Greasy strip, charged rim: a nanobody on a HicB-like antitoxin

How does one small surface satisfy two kinds of chemistry at once? The target is a HicB-like antitoxin domain protein from an unclassified member of Candidatus Peregrinibacteria. On one helix of the site, V78, L81 and C82 form a greasy strip, with E77, R84 and N85 close by. Neighboring strands and loops add the acids D46, D48 and E64. A binder has to cover the grease without leaving the charges unanswered.

The binder is a nanobody, numbered sequentially along its chain. Every structure and every outcome below is computed; none has been measured in a laboratory.

Target sequence: METPTLIGRRLFVDFTLPYLLYIDKILMFKIFTMKTIQFTVYIEQDEDGMFVGSIPAVPSCHAEGKTQAGMMKNLEEVLELCLRNVNKKEVMRTKFIGIQNLELSNA
Starting nanobody: QVQLVESGGGLVQVGGSLRLSCVVSGSVRRMLLMGWYRQAPGKRREMVADILPNGLAGYAGSVKGRFTISRDNAKKTSYLQMNNVKPEDTGVYYCRLLSSGEYWGQGTQVTVSS

This is the structural model for those sequences.
Amino acid sequence: METPTLIGRRLFVDFTLPYLLYIDKILMFKIFTMKTIQFTVYIEQDEDGMFVGSIPAVPSCHAEGKTQAGMMKNLEEVLELCLRNVNKKEVMRTKFIGIQNLELSNA
Amino acid sequence: QVQLVESGGGLVQVGGSLRLSCVVSGSVRRMLLMGWYRQAPGKRREMVADILPNGLAGYAGSVKGRFTISRDNAKKTSYLQMNNVKPEDTGVYYCRLLSSGEYWGQGTQVTVSS
Repeated sequence: METPTLIGRRLFVDFTLPYLLYIDKILMFKIFTMKTIQFTVYIEQDEDGMFVGSIPAVPSCHAEGKTQAGMMKNLEEVLELCLRNVNKKEVMRTKFIGIQNLELSNA
Repeated sequence: QVQLVESGGGLVQVGGSLRLSCVVSGSVRRMLLMGWYRQAPGKRREMVADILPNGLAGYAGSVKGRFTISRDNAKKTSYLQMNNVKPEDTGVYYCRLLSSGEYWGQGTQVTVSS
């Protein structure tokens, strides 16, 4: 591999630049076709009117707020820290399928 | 209402150690993140460390390996153990609490001298 100089830089760039741009485009294409990491948030409003959110797939990841938007903002910050210390492959093993309600007949 | 009171700041020599404490008083519904931020003269306030109720902690790259954050949930207190301090650690250290809302302390000065 030749050591680039100012004059050789122009020639070196012309020789290798198309491959570098091509590789970058292929990498960007793969990024665009890969699924983003999404987390399902289970949201409730408790008896005090506080919005409480949790991420079932991430242990100990919950937050609250006076508005749903405020709760979601708080949850994002908590989630970032939770993810620093977990195996992301383990967290992503489950897939969200849906939510069902169960009713118990009682007074 | 909710008040955060820092303590433990002061003068410390380069390479020395200092421990900061932050006590939360008043009624707070649920304490999520407790953390420490700092502000040097002429700079923006920056995150130093934060910690979840279960003990999971995060650190700024500039302090990783030198500082340790911990918390005592029963005492509603967070601690920042500062070891091997450097001149660039000089600044006002602020305690932060994330609950349903955000709360800040008044700050405590840390000055690292040669």

In the starting model, the nanobody's R29 forms salt bridges with target D46, D48 and E64, and its R96 forms one with target E77. Its L33 and L52 cover the helix. Each round below applies its mutations to the running best.

1. What happens if the binder gives up arginine at two places, with R29Y/R96H? R29 pairs with target D46, D48 and E64 and packs against M50; R96 pairs with target E77. Result: the mutant is predicted to bind much more weakly, and the starting design remains the running best. The model gives no reliable placement for either new side chain, so there are no new contacts to read. A likely reason is lost charge pairing, since tyrosine is neutral and histidine is at most weakly positive.

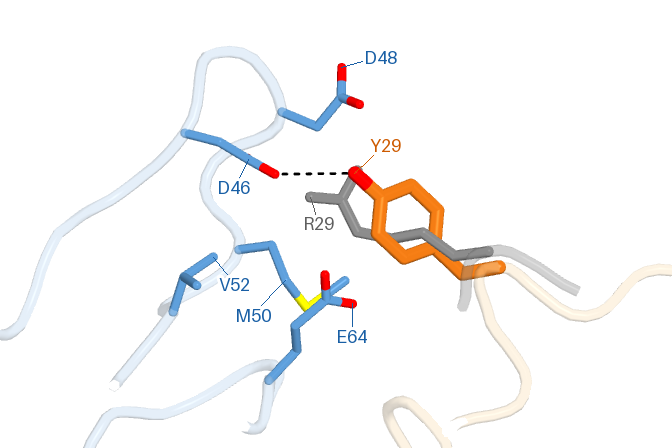
R29Y, with the old arginine in gray, the new tyrosine in orange and target residues D46, D48, M50, V52 and E64 in blue. Here and below, any dashes link polar atoms that lie close in one sampled model; the text goes by what most predictions agree on, which may be fewer bonds.

2. Does a greasy residue care about its exact shape? Take G58L/L98I. The binder's G58 only grazes target L81 and R84, while L98 rests on target N74. Result: the modelled interaction gets plainly weaker, and the running best stays. Neither new residue is placed reliably. Isoleucine branches closer to the backbone than leucine does, which may spoil the fit beside N74, but the change at 58 could equally be responsible.

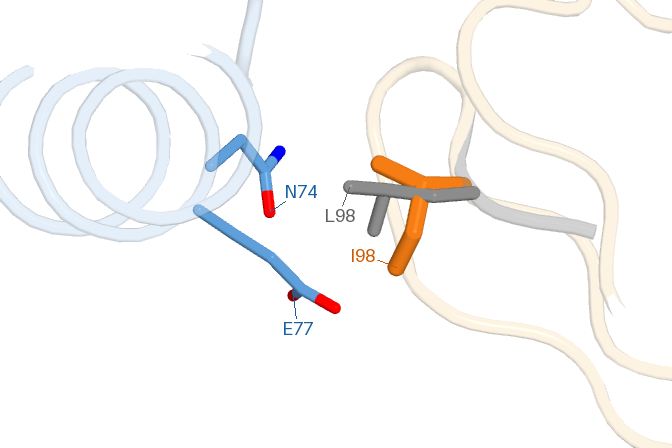
L98I beside target residues N74 and E77.

3. Can the third CDR manage with smaller or uncharged side chains, as in R96I/L98A? R96 holds its salt bridge with target E77, and L98 sits against target N74. Result: much weaker predicted binding, so the running best is unchanged. Again the new side chains have no dependable position. Isoleucine cannot answer the charge of E77, and alanine offers less surface than leucine; either loss, or both, may matter.

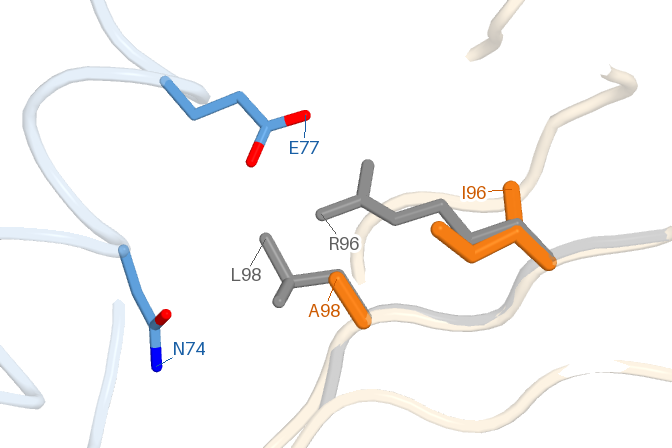
L98A and R96I, laid onto the earlier design's pose, near target residues N74 and E77.

4. What if the middle of the site keeps its grease while the edge gains a charge, with L33I/G58R? L33 packs on target E77 and V78, and G58 has only slight contact with L81 and R84. Result: essentially no change is predicted, and the running best is kept. I33 holds the same two contacts as L33, and R58 now packs on L81 and R84. That extra contact may be offset by setting one arginine beside another.

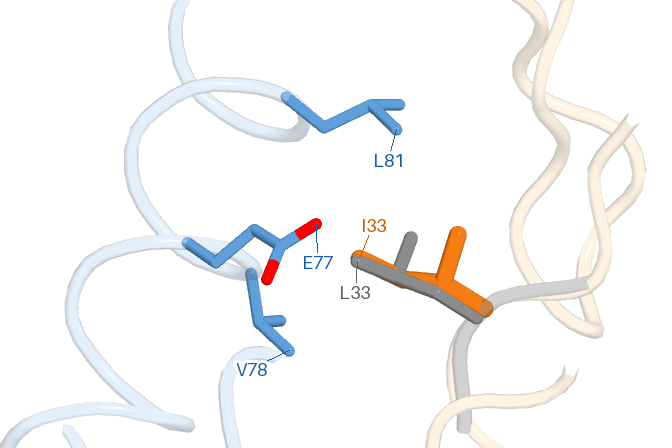
L33I facing target residues E77, V78 and L81.

5. Is the second arginine of the first CDR as important as its neighbor? The mutations are R30G/Y59F. R30 forms a salt bridge with target E64, and Y59 lightly touches target R84. Result: the prediction is level with the running best, which stays in place. G30 keeps only a faint contact with E64, F59 still brushes R84, and the backbone hydrogen bond from S100 to target N74 disappears. Perhaps R29, still present, supplies enough positive charge for E64.

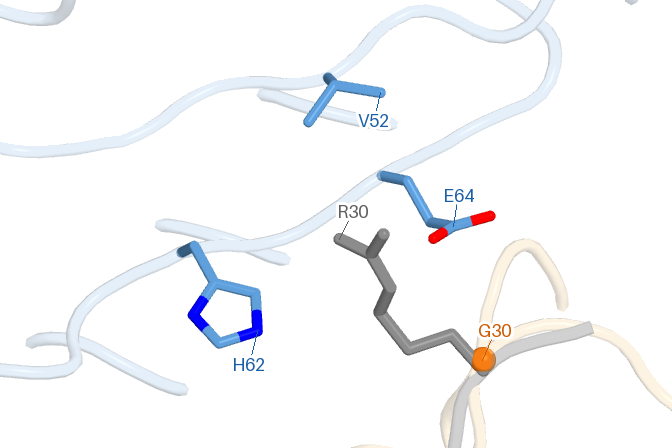
R30G near target residues V52, H62 and E64.

6. Can the second CDR do more at the far end of the helix, with P53D/L56Y? P53 has no lasting contact with the target, and L56 packs on target N85. Result: the mutant is predicted to bind much more tightly and becomes the running best. Y56 now packs on C82, N85 and V86, D53 lies close to H62, and the binder's N54 gains a hydrogen bond to target S60. Tyrosine's larger aromatic ring probably covers more of the helix, though the two mutations share the credit.

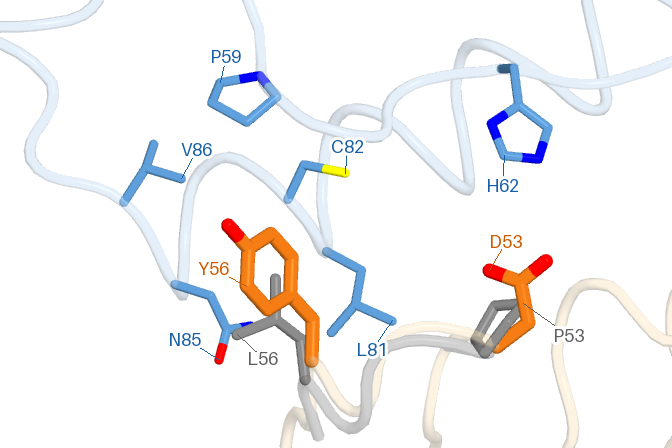
L56Y and P53D around target residues P59, H62, L81, C82, N85 and V86.

7. With D53 in place, how does this loop take L52V/D53F, a trimmed side chain next to a bulky one? L52 packs on target V78, and D53 sits lightly by target H62. Result: the modelled interaction becomes much weaker, and the running best holds. V52 reaches L81 and C82 instead of V78, F53 finds no steady partner, and N54 loses its hydrogen bond to S60. Phenylalanine has no charge or polar group to offer H62, which may be part of the cause, but the contacts do not fully account for so large a drop.

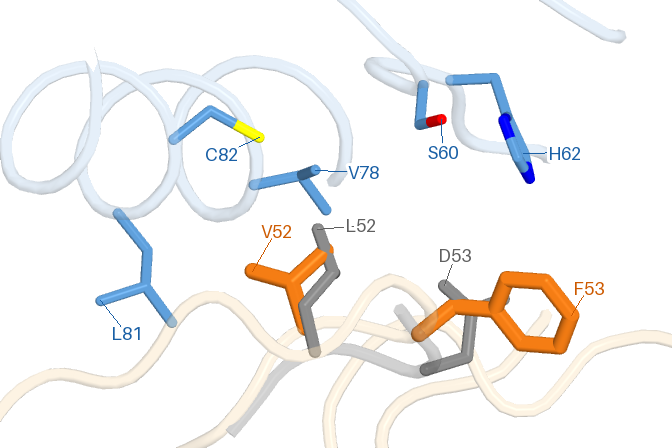
L52V and D53F near target residues S60, H62, V78, L81 and C82.

8. What does reversing a charge do? The pair is R29E/Y56Q. R29 bridges target D46, D48 and E64; Y56 packs on C82, N85 and V86. Result: predicted binding is much weaker, and the running best remains. E29 now sits near D46 and E64, acid facing acid, while the side chain of Q56 hydrogen-bonds to the backbone of C82. Repulsion at 29 is the likeliest reason, though the change at 56 is not ruled out.

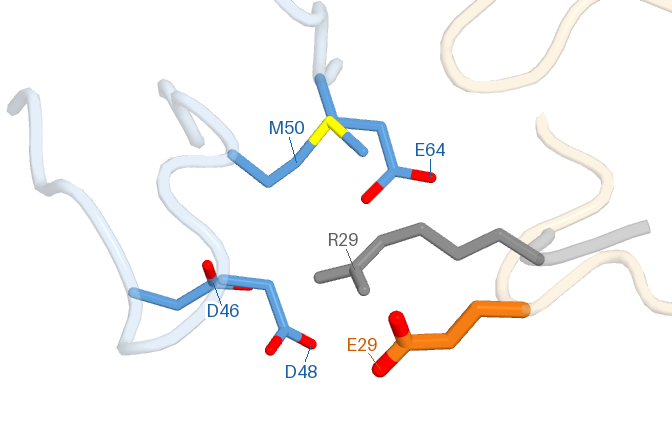
R29E among target residues D46, D48, M50 and E64.

9. Would an aromatic ring serve better in the middle of the second CDR, as in L33I/L52Y? L33 packs on target E77, and L52 on target V78. Result: hardly any difference is predicted, so the running best stays. The contacts look richer: I33 reaches E77, V78 and L81, while Y52 packs on S60, V78, L81 and C82 and hydrogen-bonds to S60 and H62. But L32 loses its packing on H62 and V78, and N54 its hydrogen bond to S60. Those losses may cancel the gains.

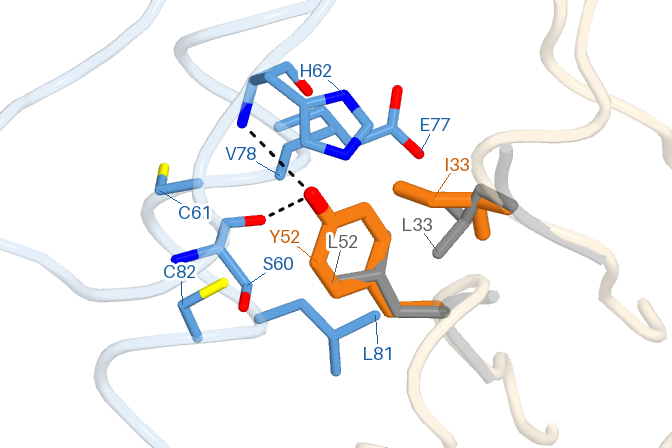
L52Y and L33I near target residues S60, C61, H62, E77, V78, L81 and C82.

10. Does position 56 need more than grease? Consider D53S/Y56I. D53 lies near target H62, and Y56 packs on C82, N85 and V86. Result: the modelled interaction gets weaker, and the running best is retained. I56 packs on L81 and N85, S53 has no steady contact, and L32 lets go of H62 and V78. Isoleucine has no polar group for N85, a plausible handicap, but the lost acid at 53 may contribute too.

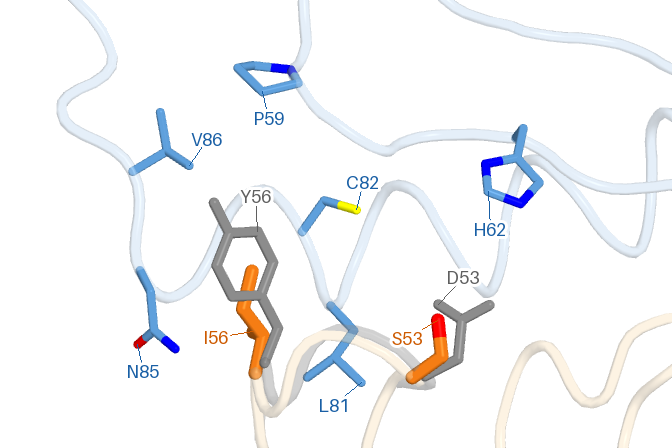
Y56I and D53S around target residues P59, H62, L81, C82, N85 and V86.

11. Can a shorter acid stand at 29 if S100 also grows, with R29D/S100Q? R29 makes its three salt bridges to target acids; S100 packs on M50 and E64 and bonds through its backbone to N74. Result: binding is predicted to be much weaker, and the running best does not move. Neither replacement is placed reliably. Putting a negative charge among D46, D48 and E64 is the likely problem, with the part played by Q100 unknown.

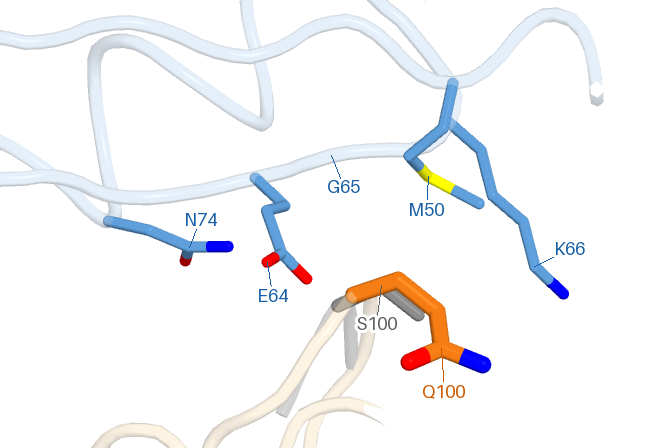
S100Q near target residues M50, E64, G65, K66 and N74.

12. What if two contact points turn aromatic, with L32F/S100F? L32 packs on target H62, A63 and V78, and S100 on M50 and E64. Result: the mutant is predicted to bind much more weakly, leaving the running best as it was. F32 keeps H62 and A63 but trades V78 for E64; F100 packs on M50 and K66 and keeps its backbone hydrogen bond to N74. Many contacts survive, so they do not explain the size of the loss. Crowding by the larger rings is only a possibility.

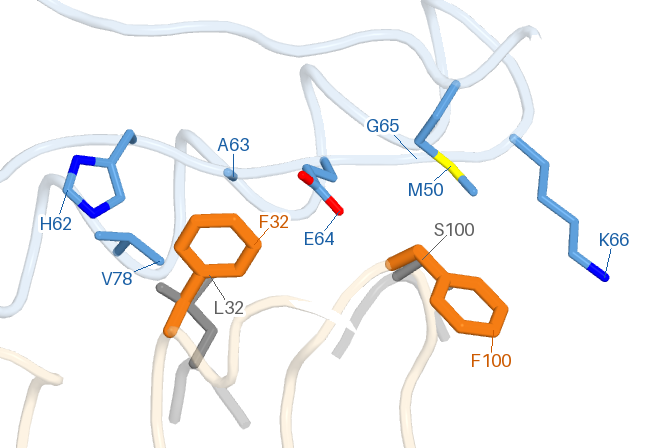
S100F and L32F near target residues M50, H62, A63, E64, G65, K66 and V78.

13. Could a small polar side chain replace the tyrosine, with Y56N/G58L? Y56 packs on target C82, N85 and V86, and G58 grazes L81 and R84. Result: predicted binding is weaker, and the running best stands. N56 packs on N85 and hydrogen-bonds to it, and L58 packs on L81 and R84, but the backbone hydrogen bond from A57 to N85 is gone. These contacts do not settle which mutation is to blame.

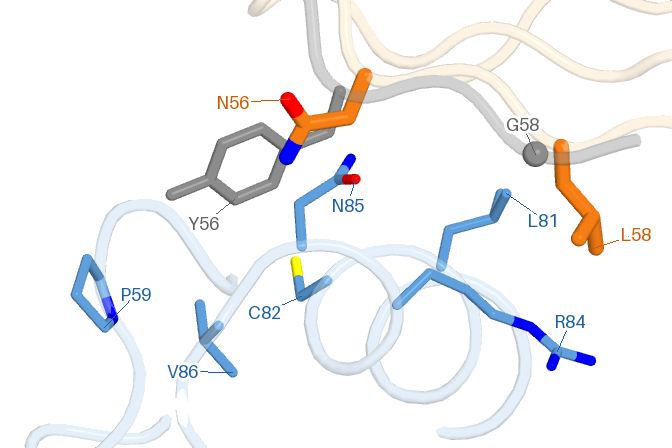
Y56N and G58L near target residues P59, L81, C82, R84, N85 and V86.

14. How does the helix receive acids in place of grease, with L33D/L98E? L33 packs on target E77, and L98 on target N74. Result: the modelled interaction gets much weaker, and the running best is kept. Neither acid has a dependable position in the model. Negative side chains brought near E77 would be expected to repel it, and they also give up greasy surface.

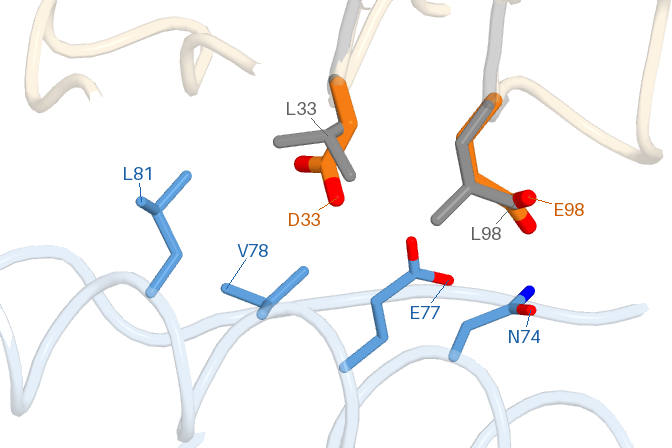
L33D and L98E, laid onto the earlier design's pose, near target residues N74, E77, V78 and L81.

15. Does R30 tolerate a greasy replacement, as in R30L/S99Y? In the running best, R30 lightly touches target H62 and E64, and S99 lightly touches E64 and N74. Result: weaker binding is predicted, and the running best continues. L30 packs on E64, Y99 gains nothing firm, and S100 loses its packing on E64 and its backbone hydrogen bond to N74. Lost charge at 30 is not a sufficient explanation, since R30G left the prediction level; the bulk of Y99 is another candidate.

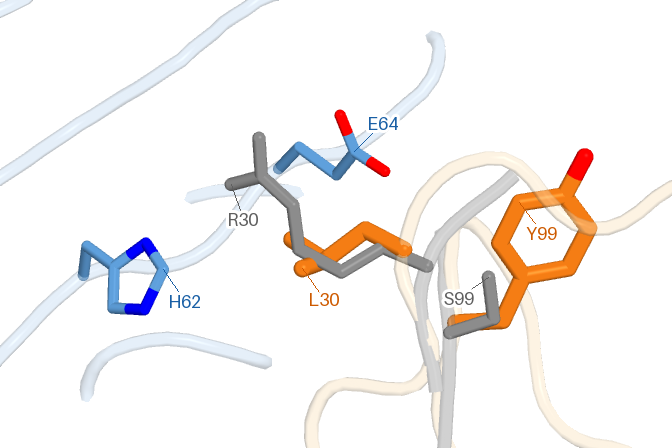
R30L and S99Y near target residues H62 and E64.

16. What if asparagine at 56 is paired with isoleucine at 33, as L33I/Y56N? L33 packs on target E77, and Y56 on C82, N85 and V86. Result: the mutant is predicted to bind more tightly, a plain gain, and becomes the running best. I33 packs on E77, V78 and L81. N56 hydrogen-bonds to R84 and N85, and D53 now hydrogen-bonds to H62. Asparagine's polar side chain probably suits R84 and N85, but the pair is not separated: L33I was level in two earlier pairs, and Y56N was in a weaker one.

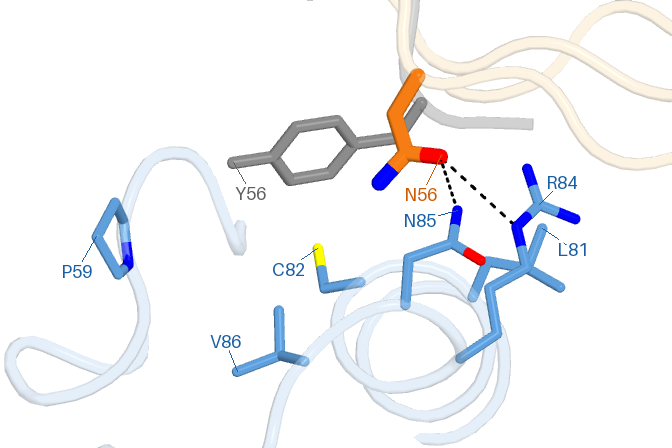
Y56N near target residues P59, L81, C82, R84, N85 and V86.

The overall best is therefore the design from round 16, which differs from the start by L33I, P53D and L56N. It is predicted to bind much more tightly than the starting design, although its modelled interface is only moderately certain.

Final nanobody: QVQLVESGGGLVQVGGSLRLSCVVSGSVRRMLIMGWYRQAPGKRREMVADILDNGNAGYAGSVKGRFTISRDNAKKTSYLQMNNVKPEDTGVYYCRLLSSGEYWGQGTQVTVSS

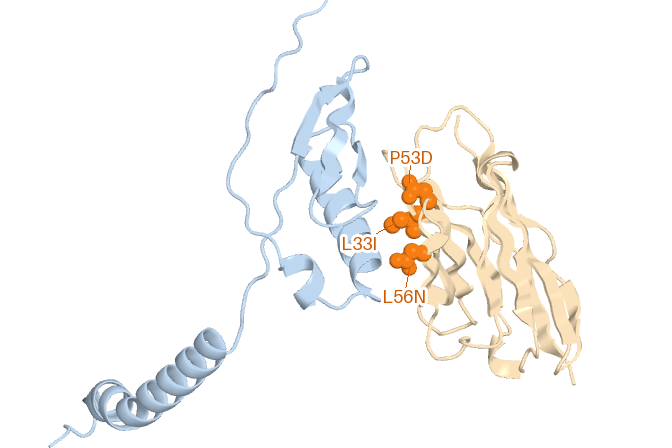
The whole final complex, with the target in pale blue, the nanobody in pale orange and the side chains that differ from the start as orange spheres.

So what does this target want from a binder? The predictions favor arginine at 29, facing D46, D48 and E64: tyrosine, glutamate and aspartate there all belong to much weaker pairs. They also favor arginine at 96, opposite E77, where histidine and isoleucine fare no better. Leucine is the safest choice at 98, since every pair that replaces it loses.

Along the helix, position 33 wants a greasy side chain, and leucine or isoleucine will do. Leucine at 52 holds up, with tyrosine level and valine found only in a much weaker pair. Position 56 seems to want a polar group near R84 and N85: tyrosine and asparagine both appear in improved designs, while isoleucine sits in a weaker one. Aspartate at 53, close to H62, accompanies both gains.

What should be avoided? Acids at 29, and probably at 33 and 98; larger side chains at 100; and leucine at 58, which appears in two weaker pairs. Position 30 is more forgiving, at least of glycine. Because every round changes two residues at once, these remain leanings to test one mutation at a time.